How does a binder cover a greasy patch that is ringed with charges? That was the problem posed by this site on the molybdopterin synthase sulfur carrier subunit from Bacillota. Its strands offered hydrophobic and aromatic side chains, but lysines and glutamates lay close by, and burying such groups without partners is costly. The binder was a nanobody of 125 residues.

The target sequence: MAHIKYYGNMRELTGKNEEDFEALTLSGLIDIIGNKYGKAAKKAAKSSLIVADSEKVLAIRKVKLQSSSEVGFFPMCCGG

The starting nanobody: QVQLVESGGGSVQAGGSLRLSCAASGTTSRVFAYGWFRQAPGKEREGVAALIRAILITYYADSVKGRFTVSLDNAKNTVYLQMNSLKPEDTALYYCAAVRPIPFDMLDPDNYDYWGQGTQVTVSA

Here is the predicted structure of the unmutated complex.
Amino acid sequence: MAHIKYYGNMRELTGKNEEDFEALTLSGLIDIIGNKYGKAAKKAAKSSLIVADSEKVLAIRKVKLQSSSEVGFFPMCCGG
Amino acid sequence: QVQLVESGGGSVQAGGSLRLSCAASGTTSRVFAYGWFRQAPGKEREGVAALIRAILITYYADSVKGRFTVSLDNAKNTVYLQMNSLKPEDTALYYCAAVRPIPFDMLDPDNYDYWGQGTQVTVSA
């Protein structure tokens, strides 16, 4: 399962610091978040700065995940 | 493996400035975040500042906000801590650290796996 870490508003919208999901792609992972927590959580996830497997995500649709993958959602920082 | 070497420590009068450097080597592309930590005599090691390598988001302890700035030079794989308006209570051994898994708390030393040997900062009244 891919391991997810939430920061900022994603913690508020999910009520969690972390969780695991079965997902083969980052798009699929974000769909699962939306299905579980609603459209506001899905929009927040898509608007986040995302780090997957140590790298900044530039295009969500291009990212594949493995069972060892780690994905972090970080707010567009610091009121800026 | 990641190796970290700090430099730039020294003695300064209160109100002064210092810049610490941390040269990182090894598999640095796998590093999620770098952190600066400090330990004063008789106290626990505490988080000072941290920076997420890939997205350059920074975190600061309340005691240093507005005075300290963490930054990264990707070309040199070097992390800096600019310390301005130094106070005697900033006196400590300062460590650079790195973590690969995403931590729960960016400023918790227990989440960091790789450590430098530290550089002393002494601030006199």
């Amino acid at each position: 399962m891919a391991h997810i870490k939430y920061y900022g508003n994603m913690r508020e919208l999910t009520g969690k610091n972390e969780e695991d999901f079965e997902a083969l792609t980052l798009s699929g992972l974000i769909d699962i978040i939306g299905n579980k927590y609603g459209k506001a959580a899905k929009k927040a996830a898509k608007s986040s700065l995302i780090v997957a497997d140590s790298e900044k995500v530039l295009a969500i649709r291009k990212v594949k995940l493995q069972s060892s993958s780690e994905v972090g959602f970080f707010p567009m920082c610091c009121g800026g | 493996q990641v190796q970290l070497v700090e430099s730039g420590g020294g003695s300064v009068q209160a109100g002064g400035s210092l810049r610490l450097s941390c040269a990182a080597s090894g598999t640095t592309s796998r590093v999620f975040a770098y952190g600066w930590f400090r330990q004063a005599p008789g106290k626990e090691r505490e988080g000072v500042a941290a920076l997420i390598r890939a997205i350059l988001i920074t975190y600061y302890a309340d005691s240093v906000k507005g005075r300290f700035t963490v930054s990264l030079d990707n070309a040199k794989n070097t992390v800096y801590l600019q310390m301005n308006s130094l106070k005697p209570e900033d006196t400590a051994l300062y460590y650079c650290a790195a973590v690969r898994p995403i931590p729960f708390d960016m400023l918790d030393p227990d989440n960091y796996d790789y450590w430098g040997q530290g550089t002393q900062v002494t601030v006199s009244a």

However plausible they may seem, all the structures and binding effects here were computed, not measured. Residues are numbered sequentially along each chain, without an antibody numbering scheme.

At the start, the binder's CDR2 loop, helped by Phe32 of CDR1, covered the target's Leu49, Val51 and Phe74, while its Arg53 formed a salt bridge with the target's Glu55. CDR3 made backbone hydrogen bonds around the target's Lys5 and Tyr7. Each substitution was made on the best design so far, the current lead.

## Trial 1: position 29

We began with threonine in place of Ser29, a CDR1 residue that only grazed the target's Ser54 and Glu55. What this did, basically, was leave predicted binding about where it was. Threonine stayed just as peripheral, and the binder's Arg30 lost its backbone hydrogen bond to the target's Ser54, apparently at little cost. The starting design remained the current lead.

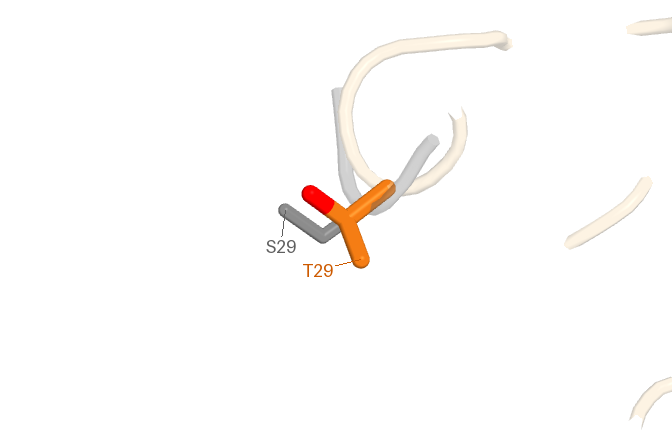
Threonine in place of Ser29, with the old side chain gray and the new one orange; target residues, blue in these close-ups, are too distant to be drawn here. Throughout, dashed lines are the polar contacts of just the one model drawn; the text follows the consensus of the predictions, so the two can differ.

## Trial 2: position 103

Next came tryptophan in place of Pro103, in CDR3, whose backbone was hydrogen-bonded to the target's Tyr7. In summary, predicted binding went sharply downward. The variant could not be placed reliably on the target, so there were no new contacts to read. Proline restricts the backbone, and exchanging it for a bulky, freer residue may have unsettled the loop.

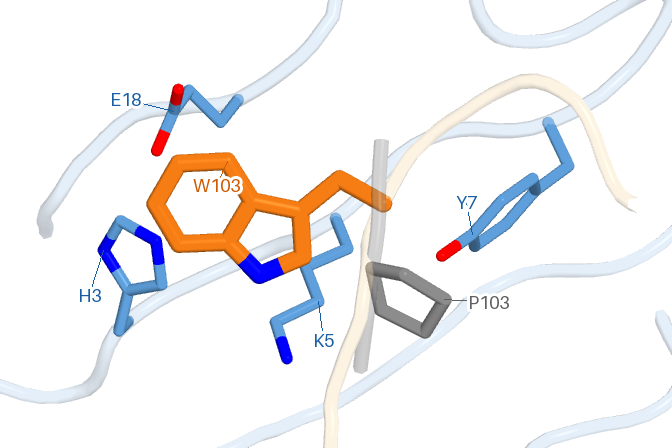
Tryptophan in place of Pro103, with the target's His3, Lys5, Tyr7 and Glu18.

## Trial 3: position 102

One residue earlier, we had lysine in place of Ile102. The isoleucine made backbone hydrogen bonds to the target's Lys5 and Glu70, and lay against both of them and Phe74. In this variant, the binder's modelled hold was far weaker. No dependable binding arrangement emerged. Although lysine might have paired with the target's Glu70, it also brought a positive charge near Lys5 and gave up a compact, branched shape that probably suited the spot.

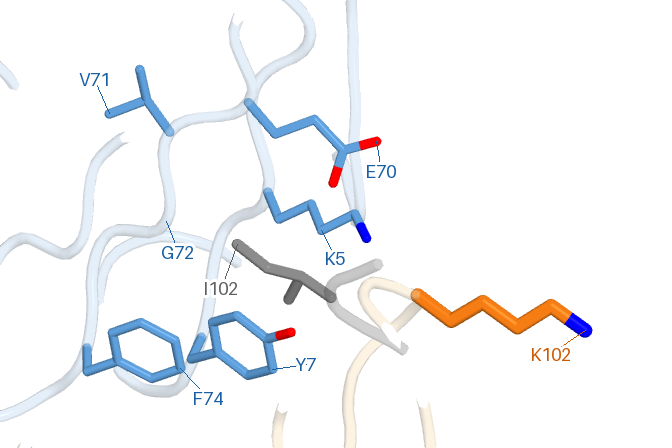
Lysine in place of Ile102, with the target's Lys5, Tyr7, Glu70 and Phe74.

## Trial 4: position 29

Back in CDR1, the substitution was proline in place of Ser29, at the fringe of the target's Ser54 and Glu55. The current lead was roughly matched as a predicted binder, and it stayed. Proline also just brushed those residues, while the binder's Ile102 lost touch with the target's Phe74. Position 29 seemed too far out for its side chain to matter much.

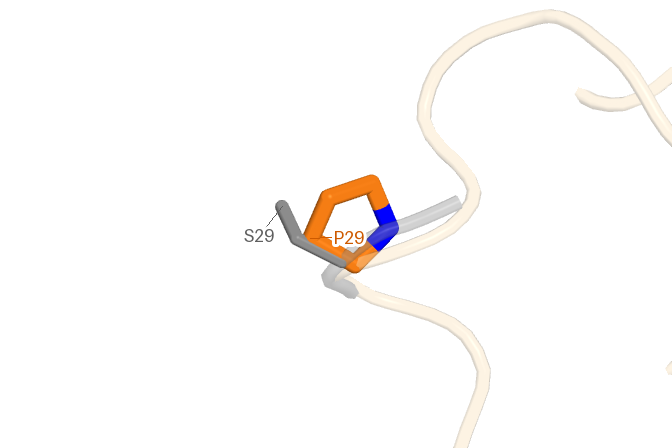
Proline in place of Ser29, with no target residue near enough to be drawn.

## Trial 5: position 102

Then came phenylalanine in place of Ile102, the residue nestled among the target's Lys5, Glu70 and Phe74. With it, the binder was predicted to hold the target much less firmly. Its placement was uncertain. Phenylalanine carries no charge, so the likelier difficulty was shape, with a broad ring standing where a branched chain had been.

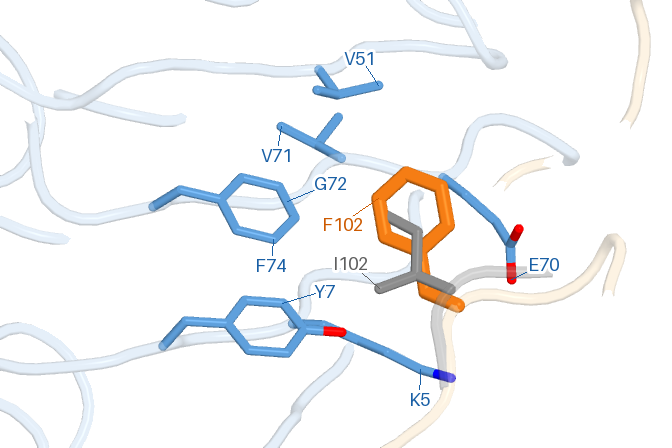
Phenylalanine in place of Ile102, with the target's Lys5, Tyr7, Val51, Glu70 and Phe74.

## Trial 6: position 102

What about leucine in place of Ile102, an isomer facing the same target residues, Lys5, Glu70 and Phe74? The effect on computed binding was severely detrimental. Again there was no trustworthy complex to inspect. Isoleucine branches at the beta carbon, which favors an extended backbone, whereas leucine branches one carbon farther out. That early branch, absent from lysine and phenylalanine too, may have positioned the backbone for its hydrogen bonds.

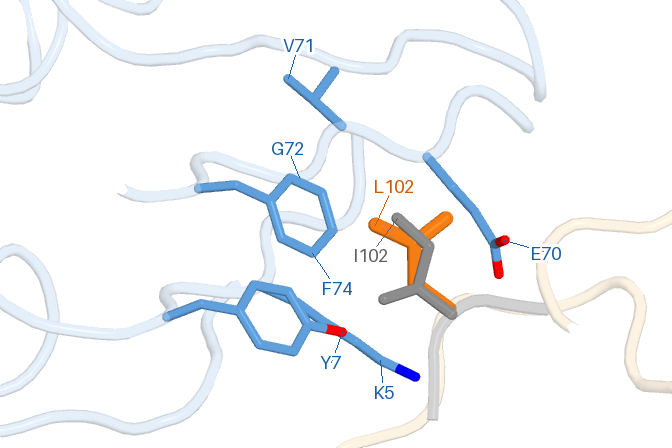
Leucine in place of Ile102, with the target's Lys5, Tyr7, Glu70 and Phe74.

## Trial 7: position 103

This trial put leucine in place of Pro103, the backbone partner of the target's Tyr7. What it did was reduce predicted binding, plainly though less drastically than tryptophan. The binder's position could not be pinned down. A smaller replacement may have been easier to accommodate, but it still lacked proline's constraining ring.

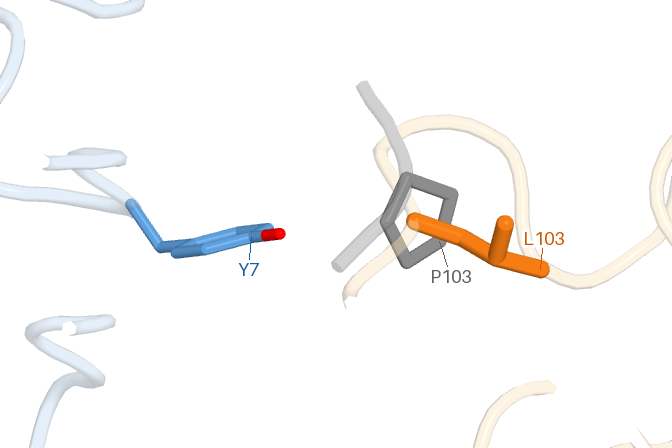
Leucine in place of Pro103, with the target's Tyr7.

## Trial 8: position 100

Now consider histidine in place of Arg100, a CDR3 residue in only glancing contact with the target's Glu70. The direction of predicted binding was steeply downward. No credible complex resulted, and so faint a contact does not explain the loss. Arginine may have supported the loop or attracted the glutamate from a distance.

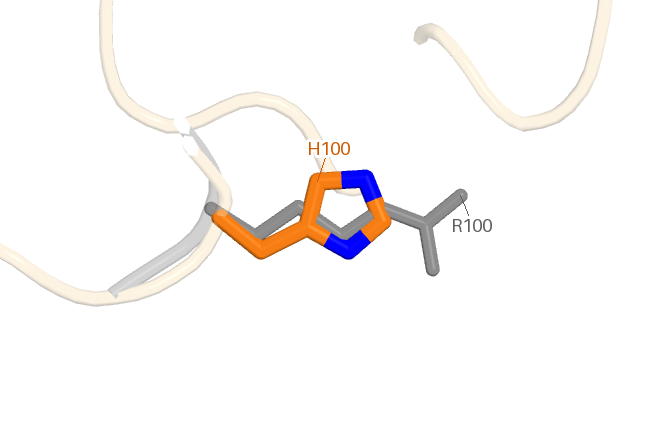
Histidine in place of Arg100, with no target residue within drawing range.

## Trial 9: position 55

Moving to CDR2, we had tyrosine in place of Ile55, which rested against the target's Leu49, Val51, Lys56 and Phe74. In this variant, the modelled hold was weaker.

Tyrosine kept the target's Leu49, Val51 and Lys56, reached Ile50, and hydrogen-bonded to the backbone of Ile50 and Val57. But it lost Phe74. The binder's Ile102 also left that ring, and its Ala54 left the target's Glu55. The new hydrogen bonds apparently did not repay the disturbed packing.

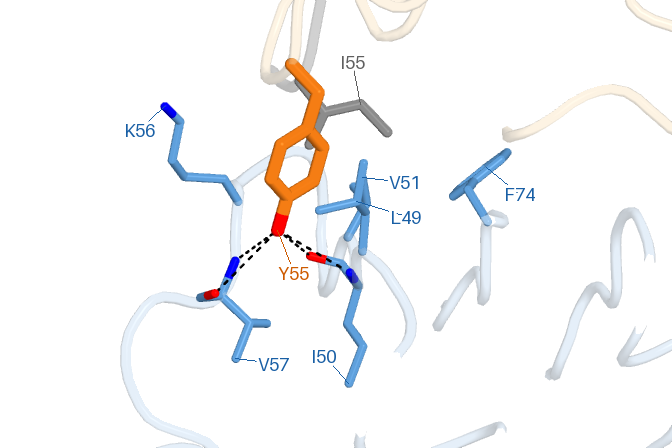
Tyrosine in place of Ile55, with the target's Leu49, Ile50, Val51, Lys56, Val57 and Phe74.

## Trial 10: position 59

Further along CDR2 came alanine in place of Tyr59, which lightly touched the target's Tyr7 and Phe74. The current lead remained by far the better predicted binder. The variant had no well-defined position on the target. Those light contacts hardly account for this, though the ring may have walled in the aromatic patch or braced the binder's own loops.

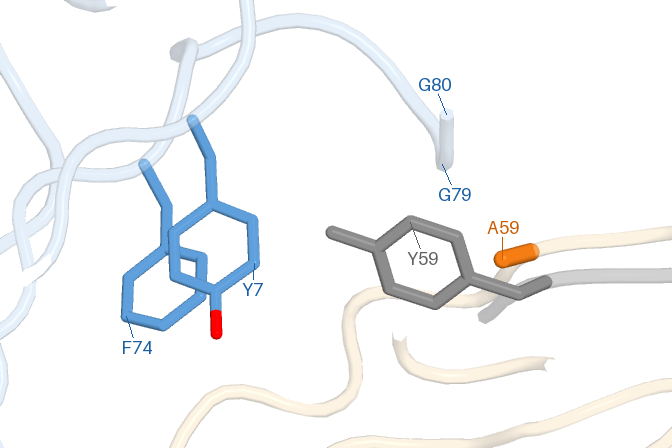
Alanine in place of Tyr59, with the target's Tyr7, Phe74, Gly79 and Gly80.

## Trial 11: position 104

The next substitution was valine in place of Phe104, in CDR3. The phenylalanine lay against the target's Lys5 and Glu18, and its backbone was hydrogen-bonded to Tyr7 and Arg11. With valine, the binder was predicted to hold the target much more firmly, and this variant became the current lead.

Valine retained the contact with the target's Lys5 and the backbone bond to Arg11, but not the links to Glu18 and Tyr7. Elsewhere, the binder's Arg30 lost its bond to the target's Ser54, and its Ile102 lost the target's Phe74. So the contacts do not explain the gain. Perhaps a large ring sat awkwardly among charged side chains, while a small, beta-branched residue let the loop settle.

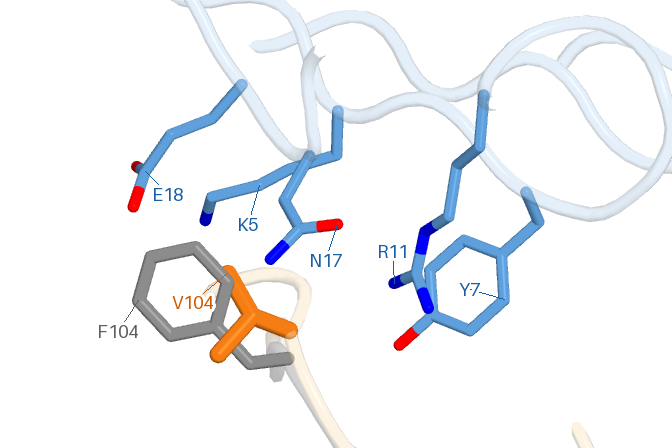
Valine in place of Phe104, with the target's Lys5, Tyr7, Arg11, Asn17 and Glu18.

## Trial 12: position 55

With Val104 carried forward, we came to valine in place of Ile55, which spanned the target's Leu49, Val51, Lys56 and Phe74. The effect on predicted binding was detrimental. Shorter by one carbon, valine reached only Val51 and Lys56. The binder's Ile57 picked up the target's Phe74, and its Ile102 the target's Val71, without making up the difference. Taken with the tyrosine result, this suggested that isoleucine was about the size the patch required.

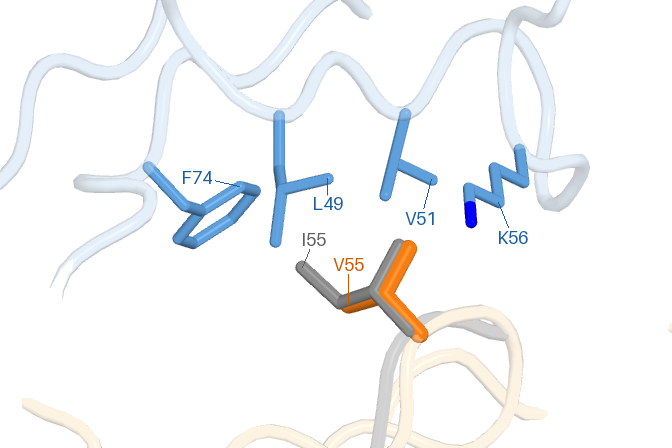
Valine in place of Ile55, with the target's Leu49, Val51, Lys56 and Phe74.

## Trial 13: position 54

Next door, the substitution was histidine in place of Ala54, whose methyl group sat against the target's Glu55 and Lys56. What this did was greatly reduce predicted binding. Histidine instead met the target's Ser54 and hydrogen-bonded to its backbone. Meanwhile, the binder's Arg53 lost both its own bond to that backbone and its salt bridge with the target's Glu55. The larger side chain seemed to have displaced a valuable neighbor.

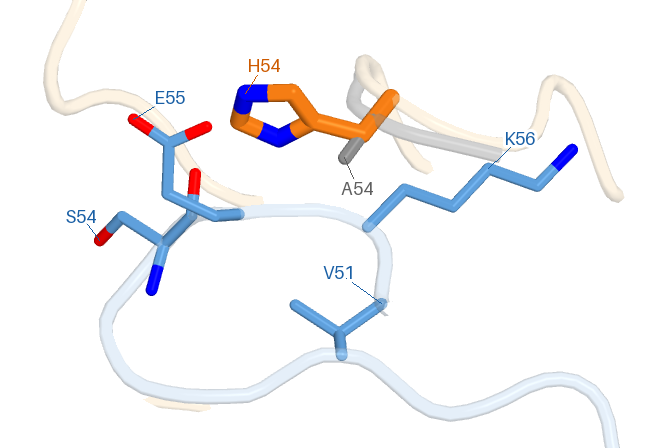
Histidine in place of Ala54, with the target's Val51, Ser54, Glu55 and Lys56.

## Trial 14: position 103

We returned to CDR3 with tyrosine in place of Pro103, whose backbone bonded to the target's Tyr7. Predicted binding headed strongly downward. The modelled complex was too uncertain to interpret. Every replacement for this proline had now cost something, the aromatic ones most, which pointed to a need for both rigidity and modest size.

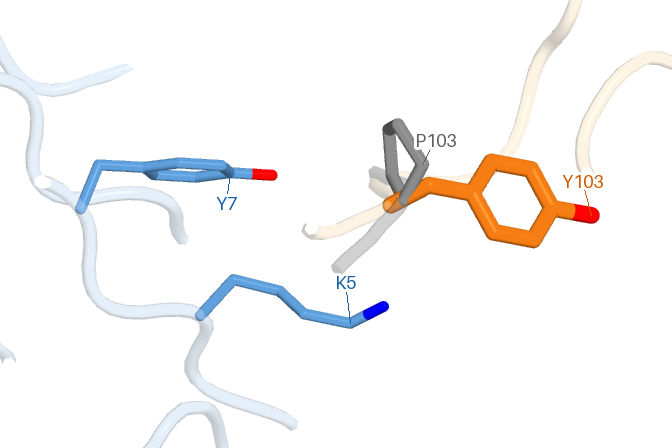
Tyrosine in place of Pro103, with the target's Lys5 and Tyr7.

## Trial 15: position 54

Then we had tyrosine in place of Ala54, beside the target's Glu55 and Lys56. In this variant, the computed hold was much weaker. No convincing placement was found. As with histidine, the simplest inference was that a ring did not fit so close to this target loop.

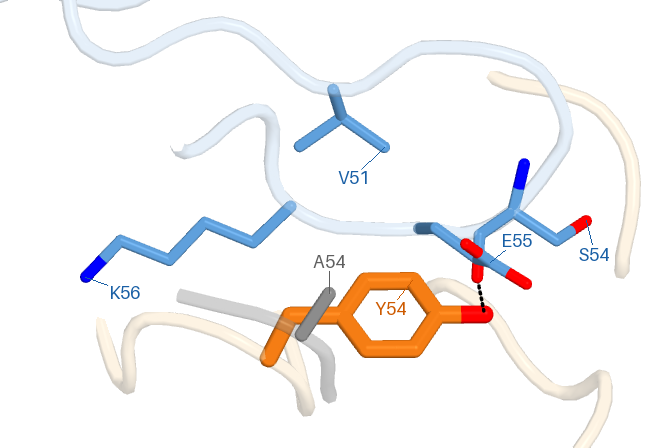
Tyrosine in place of Ala54, with the target's Val51, Ser54, Glu55 and Lys56.

## Trial 16: position 58

Here the substitution was glutamate in place of Thr58, a CDR2 residue that skimmed the target's terminal Gly79 and Gly80. The variant about equalled the current lead in predicted binding and was not carried forward. Glutamate just reached Gly80, and its charge probably stayed in solvent, neither paired nor buried.

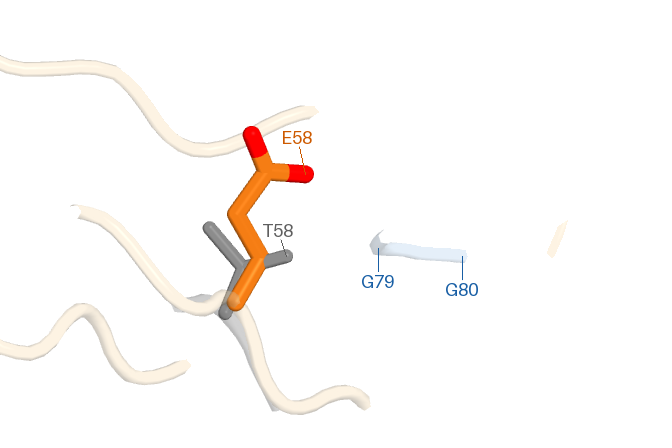
Glutamate in place of Thr58, with the target's Gly79 and Gly80.

## Trial 17: position 102

Phenylalanine in place of Ile102 came up again, now alongside Val104. In this background, the isoleucine touched the target's Lys5 and Glu70 and bonded to them through its backbone. With phenylalanine, the binder was expected to hold the target far less firmly. Once more it could not be placed with any certainty. Shrinking residue 104 had evidently not made a ring acceptable at 102.

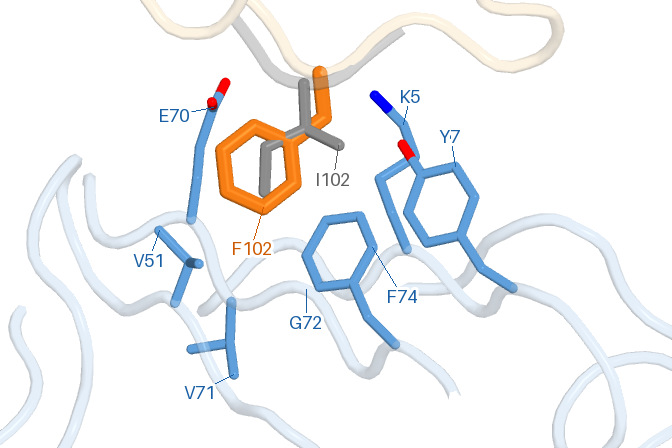
Phenylalanine in place of Ile102 in the Val104 background, with the target's Lys5, Tyr7, Val51, Glu70 and Phe74.

## Trial 18: position 57

In CDR2, we had leucine in place of Ile57, which leaned on the target's Leu49. The effect on predicted binding was favorable, and this variant became the current lead. Leucine traded Leu49 for the target's Phe74. Moving the branch outward probably gave a better fit against that ring, while the binder's Ile55 still covered the target's Leu49.

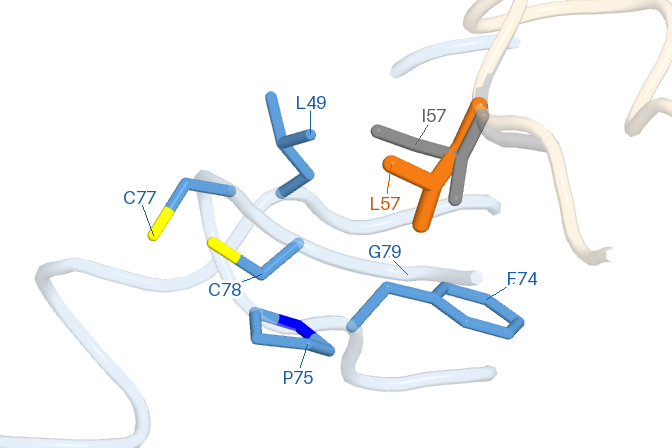
Leucine in place of Ile57, with the target's Leu49, Phe74, Pro75, Cys77, Cys78 and Gly79.

## What this target wanted

The best design overall carried valine in place of Phe104 and leucine in place of Ile57. It was predicted to bind far better than the start, with a confidently modelled interface.

The final sequence: QVQLVESGGGSVQAGGSLRLSCAASGTTSRVFAYGWFRQAPGKEREGVAALIRAILLTYYADSVKGRFTVSLDNAKNTVYLQMNSLKPEDTALYYCAAVRPIPVDMLDPDNYDYWGQGTQVTVSA

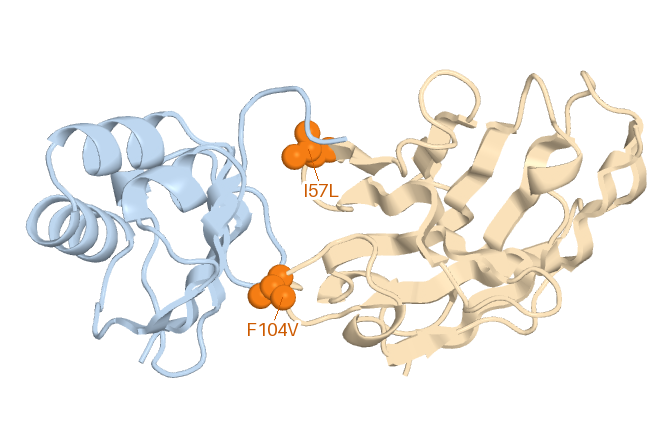
The final complex, with the target pale blue, the binder pale orange and the side chains that differ from the start as orange spheres.

The predictions favored close hydrophobic cover of the target's Leu49, Val51 and Phe74, supplied by the binder's Phe32, Ile52, Ile55 and Leu57. Isoleucine suited position 55 better than a larger or smaller residue, and leucine was preferred at 57. Beside that patch, a small Ala54 appeared to leave room for the binder's Arg53 to pair with the target's Glu55.

In CDR3, they favored beta-branched Ile102, rigid Pro103 and compact Val104, whose backbones bonded to the target's Lys5, Glu70, Tyr7 and Arg11. The binder's Met106 and Tyr59 lay against the target's Tyr7 in the final model. Both Tyr59 and Arg100 were worth keeping, despite their faint initial contacts, whereas positions 29 and 58 tolerated the substitutions tried.

Above all, the predictions argued against aromatic side chains at binder positions 54, 55 and 102 through 104, and against accepting a new hydrogen bond at the expense of established packing or a salt bridge.